# Side-chain changes in an antibody Fv against heme-binding protein

Target, heme-binding protein: MSTTIKTLQLADARRIIAAATKKAEEIKQPMCIAVADAGGNLLAFERMENAWMGSIDISQKKAWTSRAFDIETGQLAAHSQSGGQFFGIHASNDGKVMIFAGGIPIKQDDKVIGSIGVSGGSGEQDHSVAEAGAAAF

Starting heavy (HC) and light (LC) chains, each numbered sequentially: VH: EVQLVQSGGGLVQPGRSLRLSCTASGFTFDDYAISWVRQAPGKGLEWVGFIRIKANGGTTEYAASVKGRFTISRDDSKSIAYLQMNSLKTEDTAVYYCTRLFFMFDYWGQGTLVTVSS VL: DVVMTQSPLSLPVTPGEPASISCRSSQSLSTEYYVTSVDWYLQKPGQSPQLLIYLTSNRASGVPDRFSGSGSGTDFTLKISRVEAEDVGVYYCMQIDYYGKYTFGPGTKVDIK

Computed backbone of the complex, before any changes:
């Protein structure tokens, strides 16, 4: 039998991006911000003025990675270093797996319903912007 | 139901060897790393080592306290993980747990007591 | 080497009241690559450890919602909103280091007063 899953809607994604953008402005760091639905598909995207062009792809892949493994990309990184169980995972999935901070799954009732990916600064800055966005859900 | 059933413990003298077994059921054994964690009597938990799935090379990692003396292996056809303990010392006396390893230790065996004493 | 500490080491509780256990890492392992997290395990008297919380704040399957985890950097907390008699045992936090090694805290023994 099939089952149902909950997913983010566009209105949710817009609210999430607005909060992430506000945080990025507060810390004065231009970002690319991507929100993915429960299927890992891009739902909404924003590139702030002067955000790195390379962060366009990376932010989207962080959102995808976070949903694909239901984990923060920074947490996944801890298990993916040399010596860790998942070393090498960044080479899988045609290079889509991002093993550095900035991706966060978005949950409702302990189930992942989408994700946010942020790229444009340090790992700590990317993560803090992603947190601010996720918290606005 | 996920189960990890352990065997192979006992009393051994220092310098001797012992092999522990951990038989898995209720999940696809080939898809999970297996870790060993020990607990000395009256003490806390201490990680011993793990073995990766064969798809990730089947390689092992160990805590410094046991590296070079202990060897973790797996037989995926039987769904069994092993802990070979060589050159045992009295400080290796502990209850040894096998665990299923994903990002965390989500299922644990019942524990096997190993006593290393003259 | 990362050293994990827990506070308190012994926690007498009254059923129905909240409880809080702290876990502290000797240094943050957060880098531009990853964010530090901890797992929490409960070992009830005479039993094997069981997973309660993973990756700082995620409840394991079957764990009641009275258990919650939080924290970042070097400081992490496990909270029990209303302690029940079945919650007695020793609570361990655990962290993976940069090299894939695992370190447990010393444990917090929770007992009924």
């Amino acid at each position: 039998m099939s089952t149902t899953i909950k997913t983010l809607q566009l209105a949710d994604a817009r609210r999430i991006i607005a909060a992430a953008t506000k945080k990025a402005e507060e810390i004065k760091q231009p970002m690319c911000i991507a929100v993915a639905d429960a299927g890992g598909n891009l739902l909404a995207f924003e590139r702030m003025e002067n955000a790195w062009m390379g962060s366009i792809d990376i932010s989207q892949k962080k959102a995808w990675t976070s949903r694909a493994f239901d984990i923060e990309t920074g947490q996944l990184a801890a298990h993916s270093q040399s010596g860790g169980q998942f070393f090498g995972i960044h080479a899988s999935n045609d290079g889509k797996v991002m093993i550095f901070a900035g991706g966060i799954p978005i949950k409702q009732d302990d189930k992942v319903i989408g994700s946010i990916g942020v790229s444009g600064g340090s790992g700590e800055q990317d993560h803090s912007v992603a947190e601010a966005g996720a918290a606005a859900f | 139901e996920v189960q990890l059933v352990q065997s192979g413990g006992g009393l051994v003298q220092p310098g001797r060897s012992l092999r522990l077994s951990c038989t898995a059921s209720g999940f696809t054994f080939d898809d999970y790393a297996i870790s060993w964690v020990r607990q000395a009597p009256g003490k806390g938990l201490e990680w011993v080592g793990f073995i990766r799935i064969k798809a990730n090379g089947g390689t092992t990692e160990y805590a410094a306290s046991v590296k070079g003396r202990f060897t973790i292996s797996r037989d995926d056809s039987k769904s069994i993980a092993y802990l070979q303990m060589n050159s045992l010392k009295t400080e290796d006396t502990a209850v040894y747990y096998c665990t299923r390893l994903f990002f965390m230790f989500d299922y644990w065996g019942q524990g096997t007591l190993v006593t290393v004493s003259s | 080497d990362v050293v994990m500490t827990q506070s308190p080491l012994s926690l007498p509780v009254t059923p129905g009241e909240p409880a809080s256990i702290s876990c502290r890492s000797s240094q943050s392992l957060s880098t531009e690559y990853y964010v530090t997290s901890v797992d929490w395990y409960l070992q009830k008297p005479g039993q094997s450890p069981q997973l309660l919380i993973y990756l700082t704040s995620n409840r394991a399957s079957g764990v009641p919602d009275r258990f919650s985890g939080s924290g970042s950097g070097t400081d992490f907390t496990l909270k029990i909103s209303r302690v029940e008699a079945e919650d007695v045992g020793v609570y361990y936090c655990m962290q993976i280091d940069y090299y894939g090694k695992y370190t447990f805290g010393p444990g917090t023994k929770v007992d009924i007063k």

All structures and binding outcomes here are computed predictions, not measurements.

## HC F103Y and LC V35T

HC F103 lay against target I71, L76, H79 and F86, and LC V35 against target G74 and H127. HC F103Y with LC V35T was predicted to strengthen binding, and this design became the parent for further changes. The tyrosine gave up L76 but hydrogen-bonded to the target F69 backbone, plausibly anchoring the ring. The threonine kept a backbone bond to G74 but lost H127.

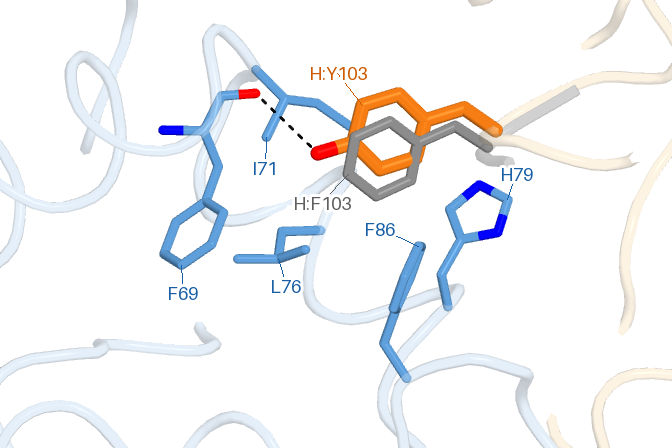
HC F103Y (old side chain gray, new orange) beside target F69, I71, L76, H79 and F86 (blue). In every panel, a dashed line is a polar contact in that particular model; a bond that most other predictions lack is treated as absent in the text.

## HC L101P and LC E32D/Y99N

HC L101 touched target Q85, LC E32 met target S122 and G123, and LC Y99 grazed target S82–G84. The predicted consequence for complex formation was a large loss. No reliable pose emerged; proline may have distorted CDR-H3, although any of the changes could have been responsible.

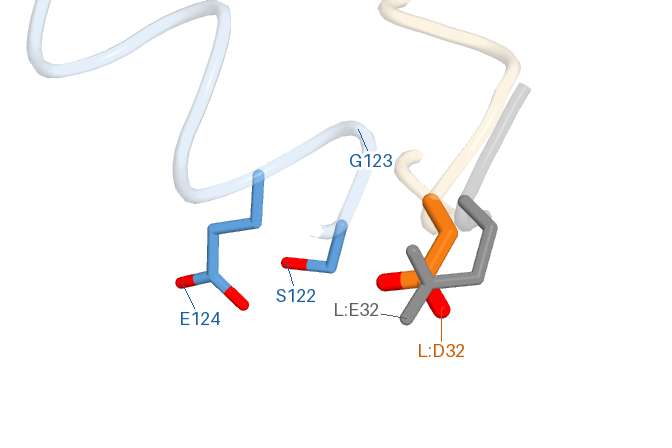
LC E32D beside target S122, G123 and E124.

## LC Y34H/N58Q

LC Y34 covered target G74, A77 and A78, while LC N58 hydrogen-bonded to target K107. Compared with the parent, the design lost predicted affinity. Glutamine preserved the bond, but histidine missed A78, suggesting that a smaller, more polar ring covered this helix less well.

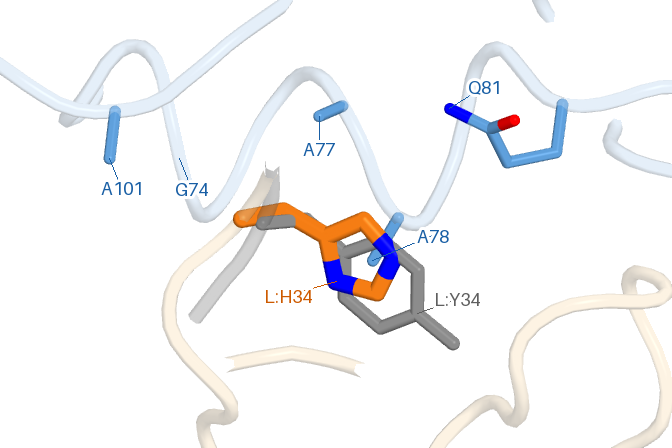
LC Y34H beside target G74, A77 and A78.

## LC E32A/Y33L/Y99K

LC E32 met target S122 and G123, LC Y33 rested on target F100, and LC Y99 was peripheral. Predicted binding strength fell below the parent's. Alanine and lysine only skimmed the target, and leucine kept a backbone bond to target A101 but lost F100. Lost aromatic packing may have contributed, as may the disappearance of HC Y103's bond to target F69.

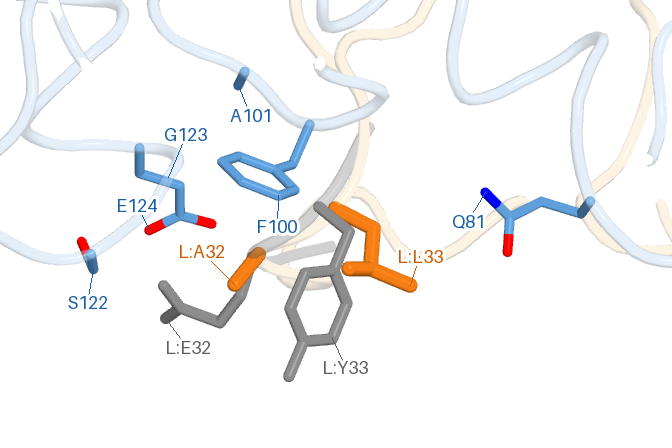
LC E32A/Y33L beside target F100, A101, S122 and G123.

## HC Y103W and LC L55N

HC Y103 bonded to target F69, and LC L55 lay on target I71 and Q75. These changes were expected to weaken binding. Tryptophan reached target L76 but lost the F69 bond, while asparagine left I71. New hydrogen bonds elsewhere apparently did not compensate.

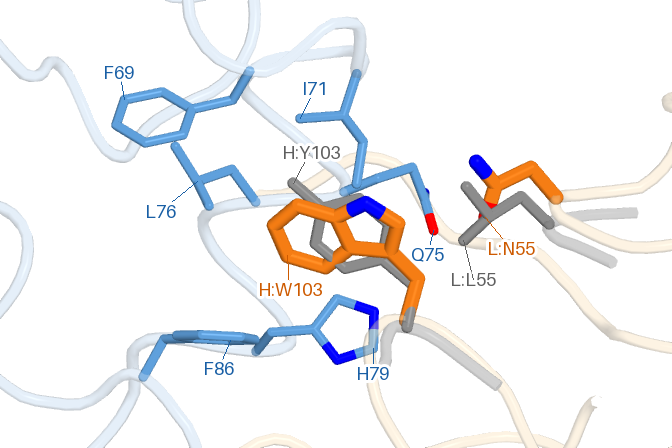
HC Y103W and LC L55N beside target F69, I71, Q75 and L76.

## HC N56F and LC Y99K

HC N56 only brushed target Q85 and F86, as LC Y99 did target S82–G84. The modelled effect on complex formation was a gain, making this design the parent. Phenylalanine settled onto target F86 and I89, whereas lysine stayed peripheral. Burial of that hydrophobic patch was a likely explanation, though neither change was tested alone.

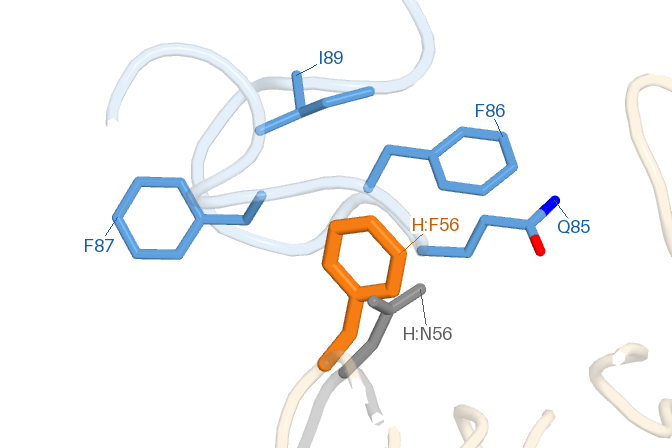
HC N56F beside target Q85, F86 and I89.

## HC F56L and LC Y98H

HC F56 spanned target F86 and I89, and LC Y98 skimmed target Q81 and S82. Relative to the parent, predicted affinity dropped sharply. Histidine remained marginal, but leucine reached only F86, suggesting that hydrophobicity without a ring's reach was insufficient. LC T35 also lost packing on target G74 and H127.

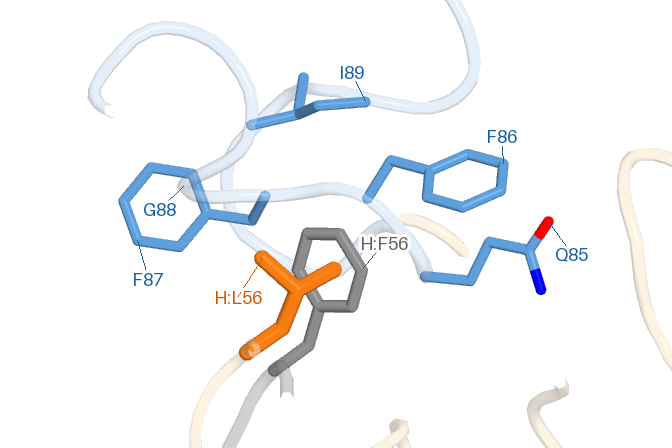
HC F56L beside target F86 and I89.

## HC Y103F and LC Y102N

HC Y103 bonded to target F69, while LC Y102 grazed target H79 and Q85. Computed binding strength was far below the parent's. Phenylalanine exchanged the F69 bond for target L76 packing, and asparagine made no lasting contact. HC F50, R52 and F102 lost contacts around target G84 and Q85, so the LC tyrosine may have supported neighbouring loops.

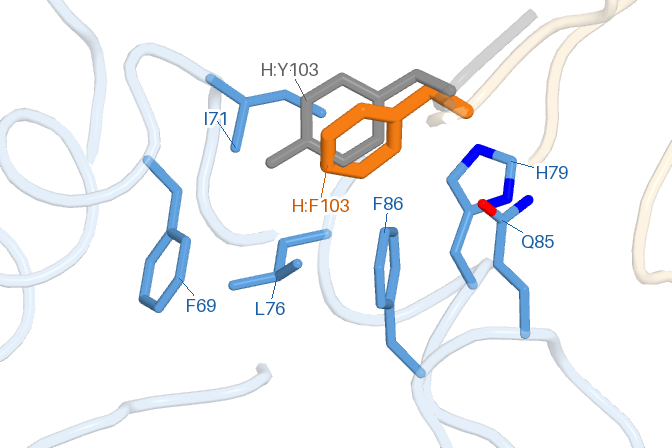
HC Y103F beside target F69, L76 and Q85.

## HC F56N and LC I96L

HC F56 covered target F86 and I89, and LC I96 touched target A78 and H79. The pair was predicted to weaken binding. Asparagine barely reached the target and leucine retained only H79, so both changes probably reduced nonpolar burial.

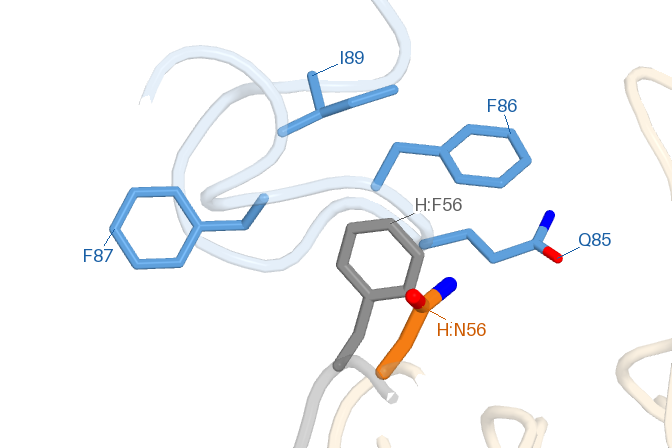
HC F56N beside target F86 and I89.

## LC L55T/G100N

LC L55 rested on target I71 and Q75, and LC G100 lightly touched target G83 and G84. The computed result for complex formation was a loss. Threonine missed I71, asparagine found no stable partner, and LC T35 shifted from target G74 to Q75. Replacing glycine may also have strained CDR-L3.

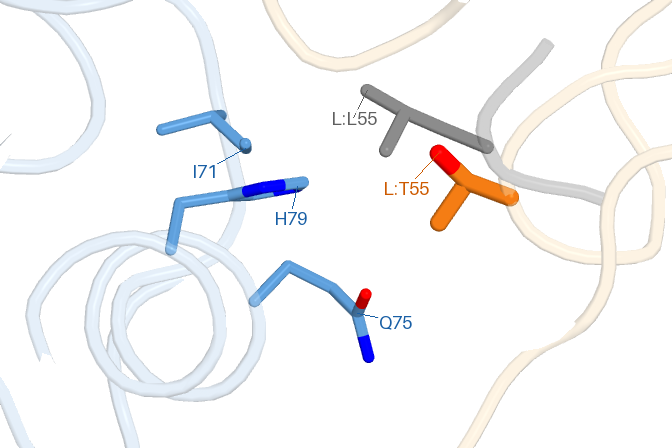
LC L55T beside target I71 and Q75.

## HC I53T and LC T36P/Y98L

HC I53 and LC T36 had no persistent target contacts, and LC Y98 skimmed target Q81 and S82. Against the parent, this design gained predicted affinity and so replaced it. Only the leucine touched the target directly, at A78, but LC T31 now packed against and hydrogen-bonded to target E124. Proline may have favoured a CDR-L1 shape that allowed this, although the contributions could not be separated.

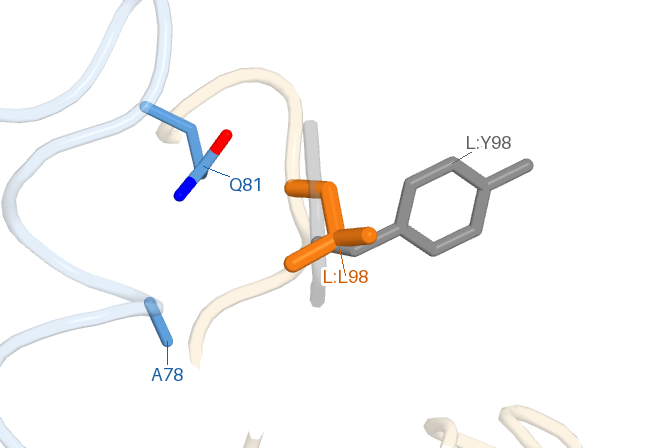
LC Y98L beside target A78 and Q81.

## HC F56N/Y103F

HC F56 covered target F86 and I89, and HC Y103 bonded to target F69. With both reverted, predicted binding strength was lower than the parent's. That packing and that bond disappeared, and a salt bridge between LC R59 and target D110 apparently could not replace them.

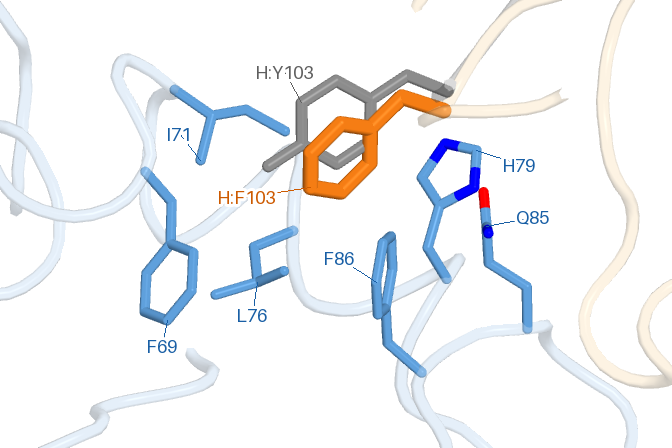
HC Y103F beside target F69, I71, H79 and F86.

## HC F50I and LC L55G/L98V

HC F50 touched target Q85, LC L55 target I71 and Q75, and LC L98 target A78. These changes were expected to weaken binding greatly. Isoleucine lost contact, glycine offered only a backbone bond to Q75, and valine met target Q81 instead of A78. The smaller residues probably left gaps across the interface.

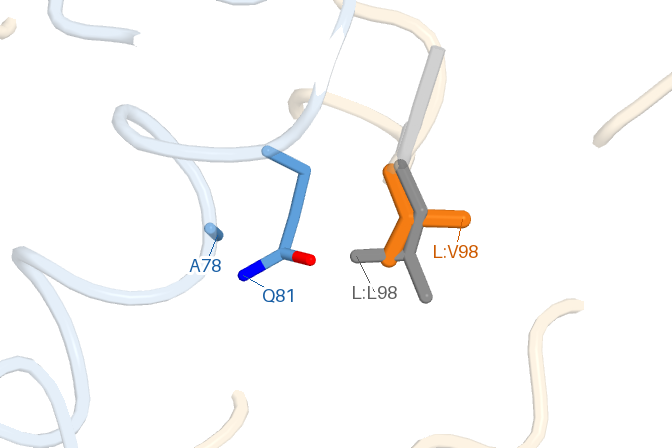
LC L98V beside target A78 and Q81.

## LC E32S/T35L

LC E32 lay against target S122, and LC T35 against target G74, Q75 and H127. The predicted effect on complex formation was a loss. Serine traded S122 for a backbone bond to target G123, and leucine traded Q75 for target A101. LC T31 lost target E124 entirely, suggesting that CDR-L1 had shifted.

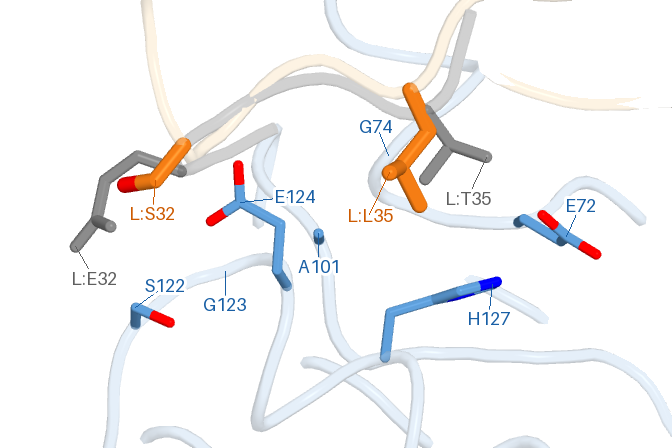
LC E32S/T35L beside target G74, A101, S122, G123 and E124.

## HC Y103K and LC L55P/L98F

HC Y103 bonded to target F69, LC L55 covered target I71 and Q75, and LC L98 touched target A78. In comparison with the parent, modelled affinity fell steeply. Lysine lost the F69 bond, proline lost I71, and phenylalanine merely grazed target Q81. A charge among largely nonpolar neighbours may have added to the cost.

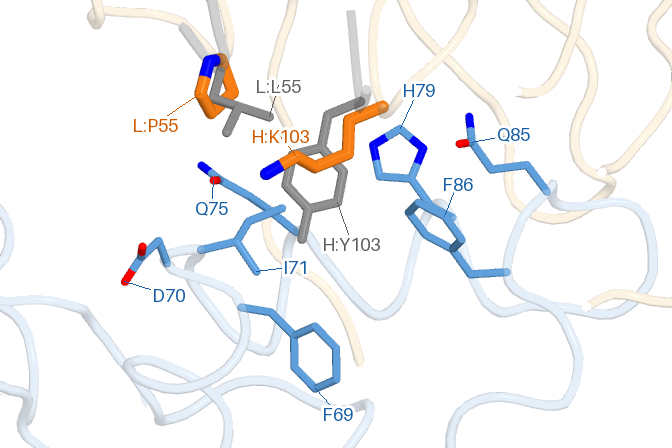
HC Y103K and LC L55P beside target F69, I71, Q75 and F86.

## HC R52L and LC T31L/E32Q

HC R52 hydrogen-bonded to the backbone of target G83 and G84, LC T31 bonded to target E124, and LC E32 touched target S122. Predicted binding strength was much lower than the parent's. No dependable pose was obtained, but leucine side chains cannot form hydrogen bonds, so polar anchors were probably lost on both chains.

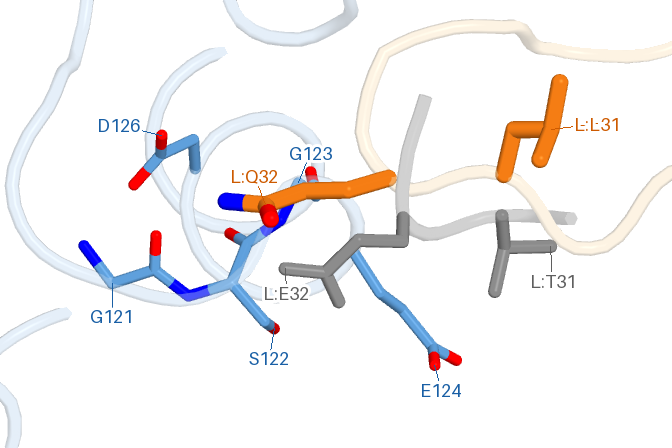
LC T31L/E32Q, laid onto the parent's pose, beside target S122, G123 and E124.

## HC F56N/Y103L and LC T35G

HC F56 covered target F86 and I89, HC Y103 bonded to target F69, and LC T35 packed against target G74, Q75 and H127. The combination was predicted to weaken binding markedly. Asparagine lost the hydrophobic patch, leucine the F69 bond, and glycine all but its backbone bond to G74. These losses probably compounded one another.

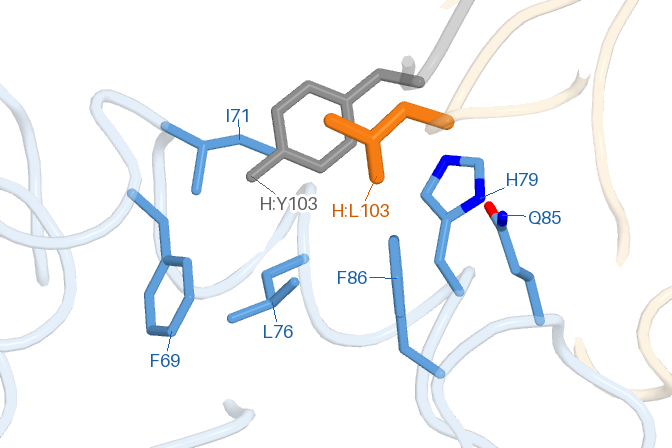
HC Y103L beside target F69, I71, H79 and F86.

## The design carrying HC I53T/N56F/F103Y and LC V35T/T36P/Y98L/Y99K

This design was the best overall, with far stronger predicted binding than the starting Fv and a moderately confident modelled interface.

Its sequence: VH: EVQLVQSGGGLVQPGRSLRLSCTASGFTFDDYAISWVRQAPGKGLEWVGFIRTKAFGGTTEYAASVKGRFTISRDDSKSIAYLQMNSLKTEDTAVYYCTRLFYMFDYWGQGTLVTVSS VL: DVVMTQSPLSLPVTPGEPASISCRSSQSLSTEYYTPSVDWYLQKPGQSPQLLIYLTSNRASGVPDRFSGSGSGTDFTLKISRVEAEDVGVYYCMQIDLKGKYTFGPGTKVDIK

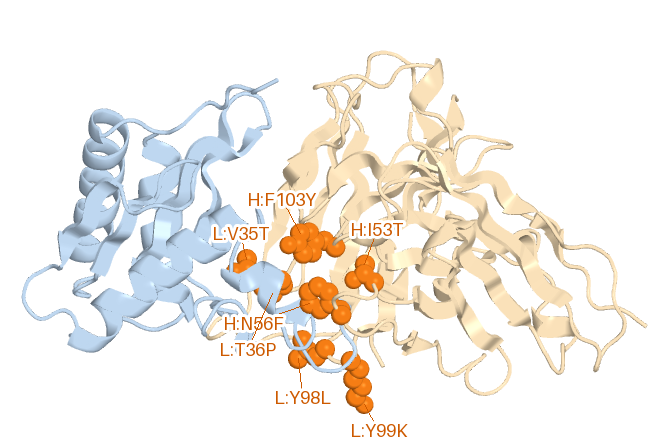
The final complex, with the target pale blue, the binder pale orange and the changed side chains as orange spheres.

Because changes always came in groups, individual preferences remained inferences. On the heavy chain, the predictions favoured tyrosine at HC 103, whose ring lay among target I71, H79 and F86 while its hydroxyl could reach the F69 backbone. They also favoured phenylalanine at HC 56 over target F86 and I89, and retaining HC F50 and R52 against the target G83–Q85 loop.

On the light chain, they favoured leucines at LC 55 and 98, against target I71 and A78 respectively. CDR-L1 fared best with threonines at LC 31 and 35, facing target E124 and G74, and tyrosines at LC 33 and 34, covering target F100 and the A77–A78 stretch of helix.

The predictions argued against shortening these hydrophobic side chains, replacing HC Y103 or LC Y102, removing hydrogen-bond donors at HC 52 and LC 31, and placing proline at HC 101 or LC 55.